# Nanobody design review: the ascorbate-specific PTS EIIA component

## The starting design

The starting design was a 113-residue nanobody directed at the ascorbate-specific PTS system EIIA component from Bacillota.

Target sequence: MIKKEHIKTIESVGSWEEAIWIASEPLLQDQSITEQYVQKMISNVREMGPYIVISNDIAIPHARPEDGVLKTAVALLKLKDRVVFSPEKSVNTILVLAGSSNGSHINILRDISMILSNKENYQKLIDADDVNVLYTILNGKEV

Starting nanobody: QVQLQESGGGLVQAGGSLRLSCAASGNPYSFDWMGWYRQAPGKEREFVAAILRNGITNYADSVKGRFTISRDNAKNTVYLQMNSLKPEDTAVYYCASILLHYWGQGTQVTVSS

This is the structural model for those sequences.
Amino acid sequence: MIKKEHIKTIESVGSWEEAIWIASEPLLQDQSITEQYVQKMISNVREMGPYIVISNDIAIPHARPEDGVLKTAVALLKLKDRVVFSPEKSVNTILVLAGSSNGSHINILRDISMILSNKENYQKLIDADDVNVLYTILNGKEV
Amino acid sequence: QVQLQESGGGLVQAGGSLRLSCAASGNPYSFDWMGWYRQAPGKEREFVAAILRNGITNYADSVKGRFTISRDNAKNTVYLQMNSLKPEDTAVYYCASILLHYWGQGTQVTVSS
């Protein structure tokens, strides 16, 4: 699902917009997405609110494949200090979803949803702050 | 193409209940992340609730505890049960396919005081 170099852990960010930019940096650097894709993810949240916050702890910023996905990819940013999307919505985990087709977009979402549907896996994902641990959780159902 | 058809809106007194439905047709994968938004006159559209295919839900704070989103995967239909309605809930309610950014035409909910 996710490459290890697409996983970052940092202490904090100044805003949710910055969180999306920082989470996207590995995908920009390897040309999986364009800057337009990042800008569109941010504008979607401004126009439609923080719908990308899917739990008390996780946001999944995304736009459409045609908004600038060049190669199918996922990125994760883990924050020690939560970032606020709205007064009562804050997260420590940001998963950038970038599928190069509608099918790839949906398949990534389904993989993420499977992990989140198990409370133990959800809690492991939220509590982890080590890149190797995060990589294992996102790429394996076992250990 | 994806089509989203809302139903169940109407006029109700404060404290009452309504149940909205949204049937999805076309692309079967568009149903994986569904939600409800609303827009009151003169205001920006706001998020109400969302549900993933596996049943994970998210609610706006203004509706938490009063509204319940649910889904019937066999019918490709998502529901919004709205209880303890307030005049502030008056809006056009839109069904959305969140991941693919498709929107319905909306259904009017009017809550009289």

All structures and binding outcomes here were predicted by computer, and none was measured. Numbering runs sequentially along each chain rather than by an antibody scheme.

The nanobody's W33 rested on a largely hydrophobic target patch formed by I52, I54, I60, H62 and L109. CDR3 lay alongside, reaching target Y51, H62 and the helix carrying H105 and I106. CDR2 met the target from L109 to L116 and at V53 and K89. In CDR1, D32 formed a salt bridge with target R110, while framework residues Y37 and W103 touched target M48.

Each variant carried one substitution in the nanobody and was compared with the parent, the best design up to that point.

## The centre of the interface

W33L, in CDR1, sharply reduced predicted binding. The tryptophan had spanned the target patch from I52 to L109, whereas the leucine variant gave no reliable pose. Leucine is hydrophobic too, but probably too small to cover what the indole covered.

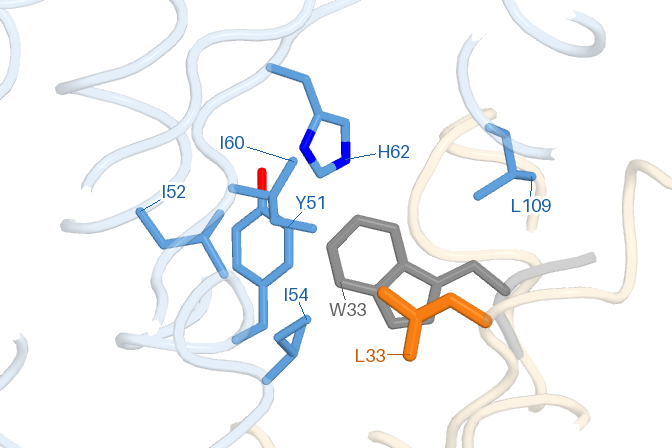
W33L beside target I52, I54, I60, H62 and L109, with the old side chain gray, the new one orange and target residues blue. These views use one predicted model apiece and draw its polar contacts as dashes; only those that persist from model to model count as bonds in the text.

W33Y was also expected to hurt badly. Tyrosine kept an aromatic ring over the same patch, yet the complex could not be modelled with confidence. Aromatic character alone was evidently insufficient, which suggested that the breadth of the double ring mattered.

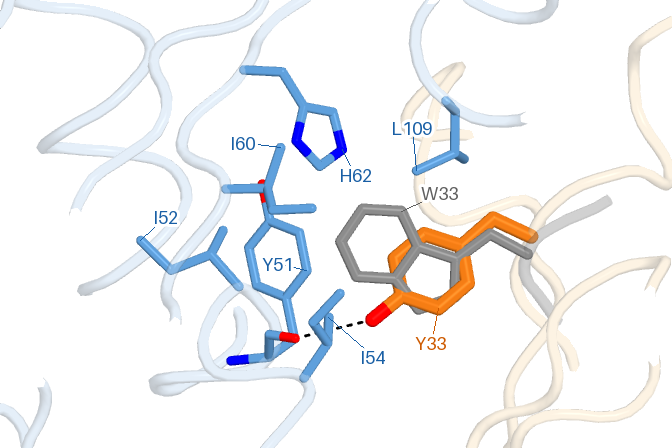
W33Y with target I52, I54, I60, H62 and L109.

With I98S, in CDR3, predicted binding fell steeply. The isoleucine had leaned on target Y51 while its backbone hydrogen-bonded to target H62, and the serine variant had no dependable pose. A small polar side chain presumably offered the tyrosine ring too little nonpolar surface.

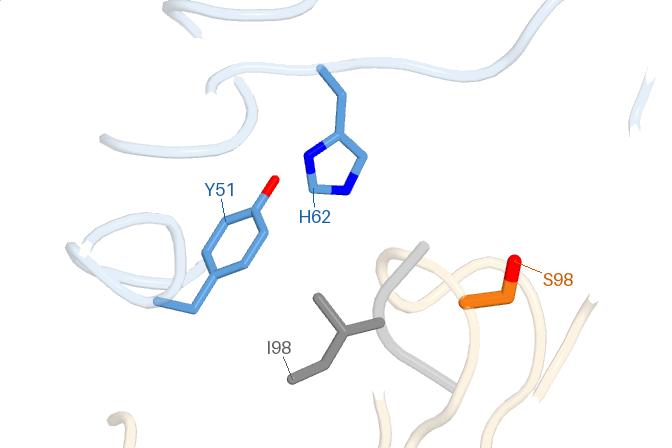
I98S laid onto the parent's pose, near target Y51 and H62.

## The CDR2 edge

N58G greatly reduced predicted binding. The asparagine had hydrogen-bonded to the backbone of target V53 and to target K89. Glycine has no side chain to do this and makes the chain more flexible. Either could explain why no convincing pose emerged.

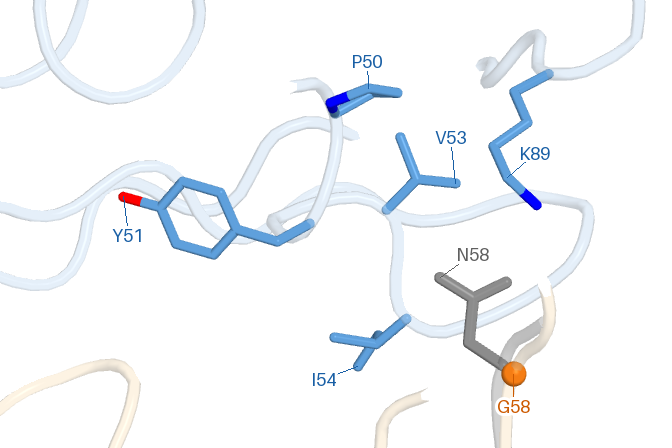
N58G laid onto the parent's pose, near target V53, I54 and K89.

N58Y was expected to hurt heavily as well, and it too left the pose uncertain. Tyrosine can hydrogen-bond, but its hydroxyl sits much farther out than asparagine's amide. Together, the two variants suggested a preference for a compact polar group facing target V53 and K89.

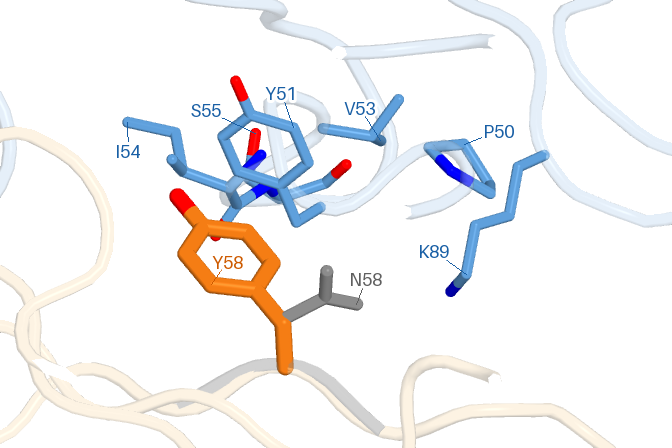
N58Y laid onto the parent's pose, near target V53, S55 and K89.

For L52Y, predicted binding dropped a long way. The nanobody's leucine had made a nonpolar contact with target L109, and the tyrosine variant could not be placed reliably. A longer, rigid ring may have been too bulky against this helix.

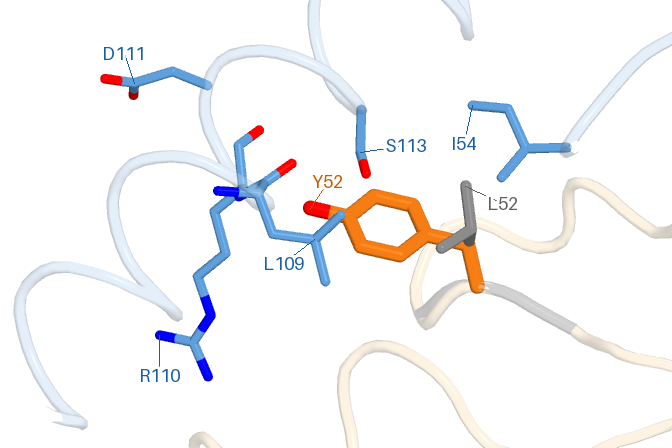
L52Y laid onto the parent's pose, near target L109, R110 and S113.

N54Q left predicted binding essentially unchanged. The asparagine's hydrogen bond to the backbone of target S113 gave way to glutamine packing against target S113 and S117, and the backbone bond from nanobody I98 to target H62 disappeared. The position seemed to tolerate either amide, and the parent kept N54.

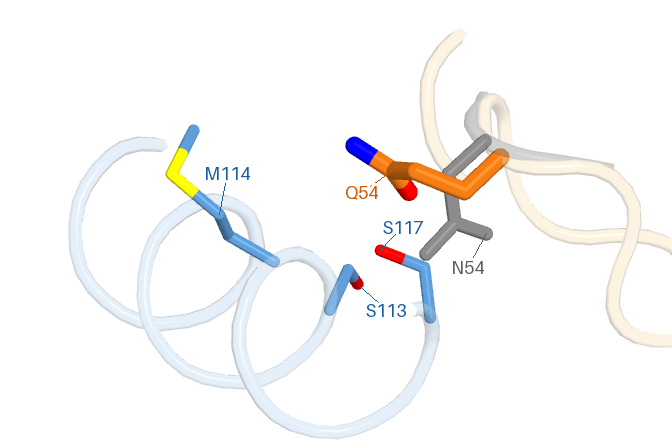
N54Q with target S113, M114 and S117.

## Around target H62

H101T, in CDR3, strongly reduced predicted binding. The histidine had lain against target N44, H62 and A63, and no trustworthy pose was found with threonine. The short, branched side chain probably could not fill the space occupied by the flat imidazole.

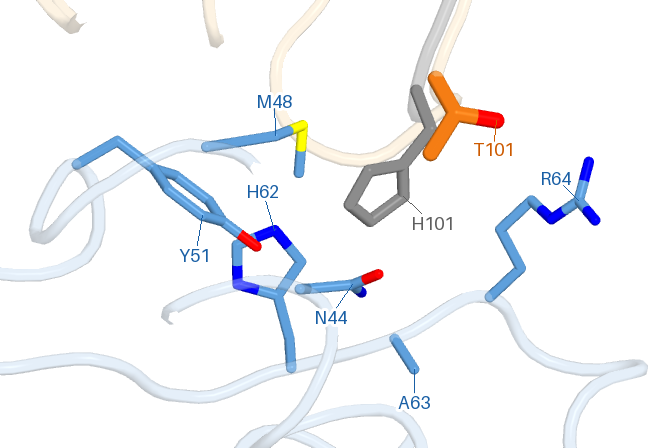
H101T laid onto the parent's pose, near target N44, H62 and A63.

W33T was expected to hurt severely. Threonine is much smaller and more polar than the tryptophan that covered target I52, I54, I60, H62 and L109, and again the pose was unresolved. Aliphatic, aromatic and polar replacements had now all pointed to a need for a large hydrophobic face.

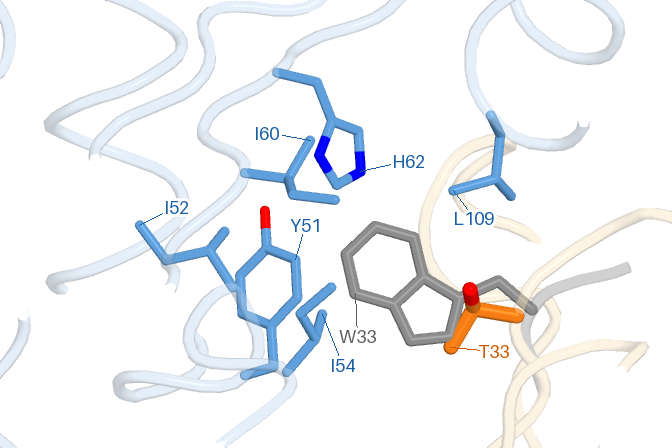
W33T laid onto the parent's pose, near target I52, I54, I60, H62 and L109.

## Beside target R110

R53I, in CDR2, improved predicted binding. The arginine had held a positive charge close to target R110, whereas isoleucine only grazed target R110 and S113. Nanobody N54 gained a hydrogen bond to target S117, although the I98 backbone bond to target H62 was lost. With so little direct contact, relief of charge repulsion was the likeliest explanation. This variant became the parent.

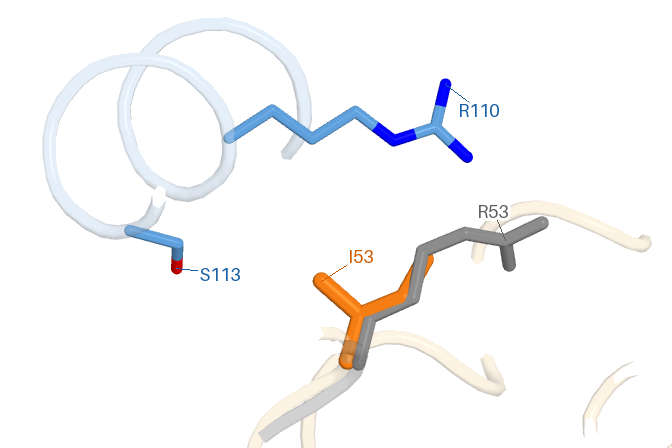
R53I with target R110 and S113.

## The CDR3 contacts

L99N brought a large reduction in predicted binding. The leucine had nestled among target H62, L97, H105, I106 and L109, but asparagine reached only I106. Contacts gained elsewhere, including a backbone hydrogen bond from nanobody L100 to target R64, did not compensate. A polar amide seemed poorly suited to this mostly nonpolar pocket.

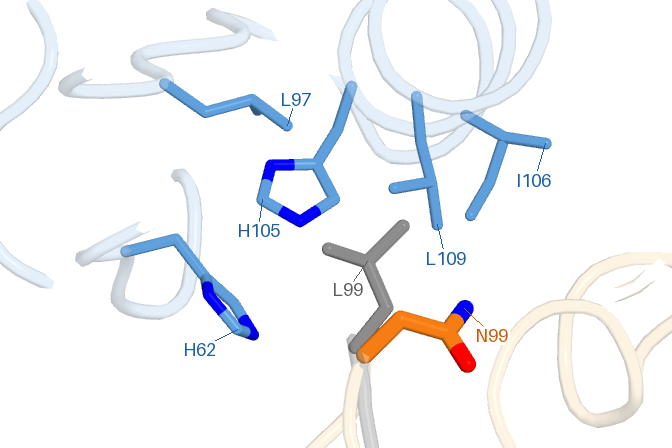
L99N with target H62, L97, H105, I106 and L109.

L99V also reduced predicted binding, though less drastically. Like asparagine, valine touched only target I106, and the same L100 bond to target R64 appeared. The milder loss suggested that hydrophobicity counted for something, but that filling the pocket took leucine's reach.

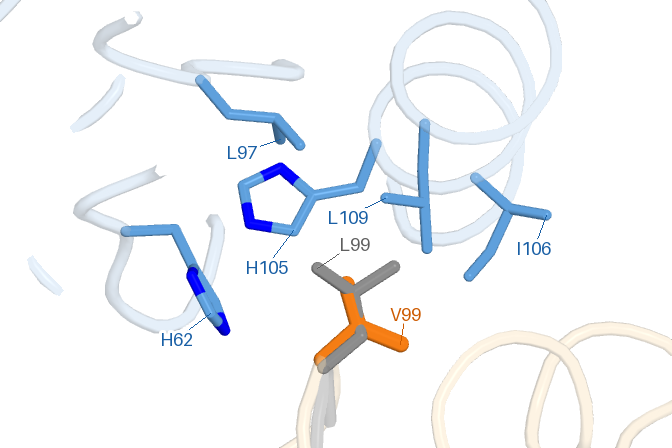
L99V with target H62, L97, H105, I106 and L109.

I98L was expected to help. Leucine kept the packing against target Y51 and restored the backbone hydrogen bond to target H62. Nanobody H101 gained a hydrogen bond to target Y51 and contact with M48, and nanobody Y37 bonded to the M48 backbone. The nanobody lost Y59's backbone bond to target K89 and H101's contact with target R64. Moving the side-chain branch outward may have let the neighbouring residues seat better. The new parent carried R53I and I98L.

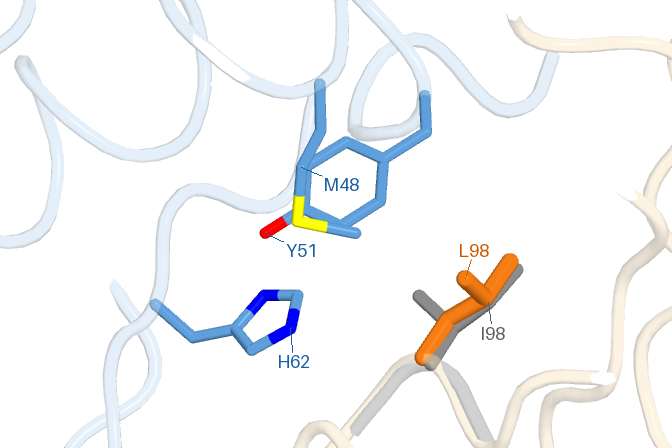
I98L with target M48, Y51 and H62.

## CDR1 and the Y51 contact

With Y29F, in CDR1, predicted binding was much reduced. Phenylalanine kept the tyrosine's contact with target I106 and added one with R110. Meanwhile, nanobody D32 stopped packing against target R110, and nanobody N54 lost its bond to target S117. The missing hydroxyl had no identified target partner, so the contacts did not explain a loss this large.

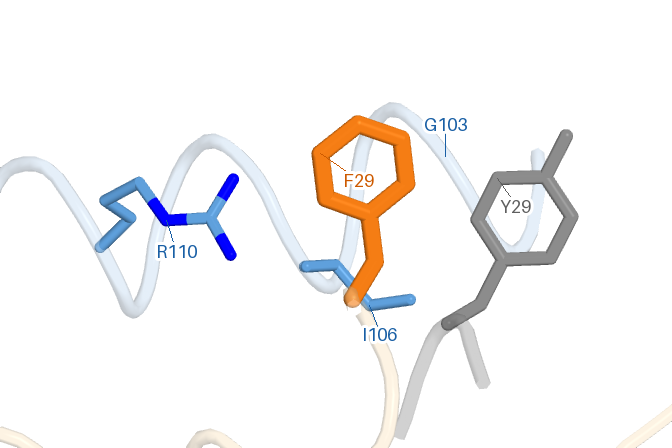
Y29F with target G103, I106 and R110.

L98F was expected to hurt greatly. Phenylalanine retained both the packing on target Y51 and the backbone bond to target H62, but nanobody Y37 and H101 lost their gains at target M48. The larger ring may have pushed those neighbours away. Across serine, isoleucine, leucine and phenylalanine, the position appeared to prefer a medium-sized aliphatic residue.

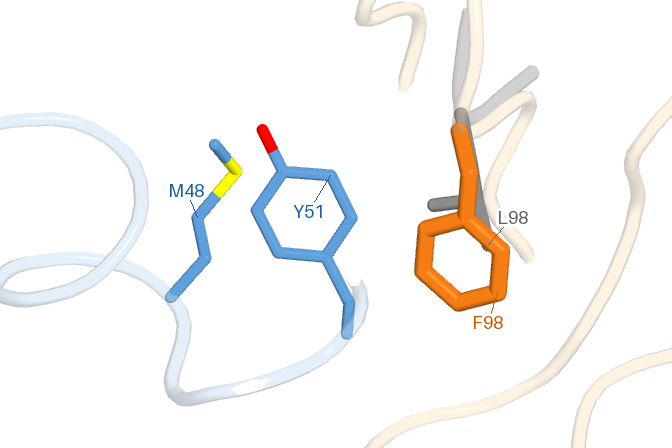
L98F with target M48 and Y51.

Predicted binding improved with F31I, in CDR1, and the substitution was kept. Neither side chain touched the target consistently. Nanobody I53 settled against target R110 and H101 against target A63, while nanobody L52 lost contact with target I54. Hydrogen bonds from nanobody N54 and N58 to target S117 and V53, respectively, also went. An indirect effect on loop shape was possible, but the contacts gave no clear reason.

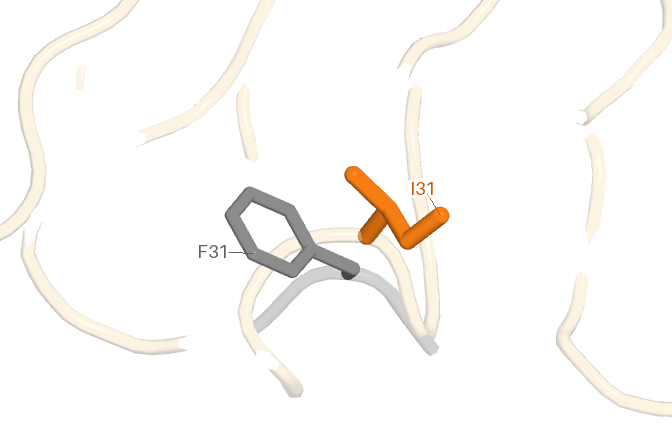
F31I, with no target residue close enough to be drawn.

## The resulting design

The best design combined F31I, R53I and I98L. Its interface was modelled with confidence, and its predicted binding was greatly improved over the start.

Final nanobody: QVQLQESGGGLVQAGGSLRLSCAASGNPYSIDWMGWYRQAPGKEREFVAAILINGITNYADSVKGRFTISRDNAKNTVYLQMNSLKPEDTAVYYCASLLLHYWGQGTQVTVSS

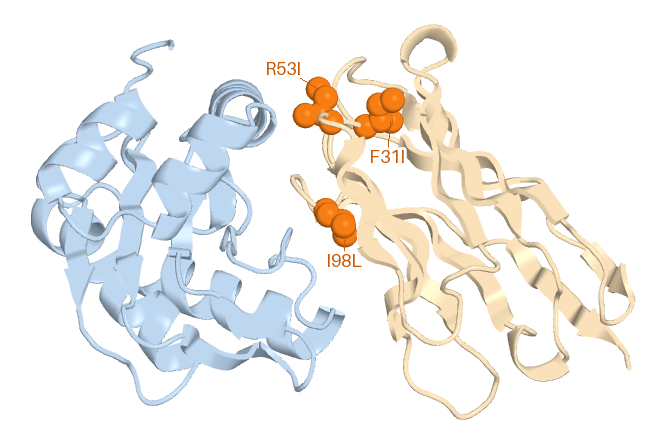
The whole final complex, with the target pale blue, the nanobody pale orange and the side chains that differ from the start as orange spheres.

## What this target wants

The predictions favored a well-fitted hydrophobic centre. In the nanobody, that meant tryptophan at 33 over target I52, I54, I60, H62 and L109, and leucine at 99 in the pocket by target L97, H105 and I106. Smaller or more polar residues did worse at both. Against target Y51 and M48, the preferred arrangement was leucine at 98 with histidine at 101, supported by framework Y37 and W103.

Near target R110, the models favored an uncharged residue at nanobody position 53, and they retained the D32 salt bridge, which was never varied. They also preferred tyrosine to phenylalanine at 29 and isoleucine to phenylalanine at 31, for unclear reasons. Position 54 accepted either amide. Asparagine at 58 outperformed both replacements, although its hydrogen bonds were absent from the final model.

The predictions argued against placing positive charge beside target R110, putting aromatic bulk at nanobody positions 52, 58 or 98, and shrinking the side chains at 33, 98, 99 or 101.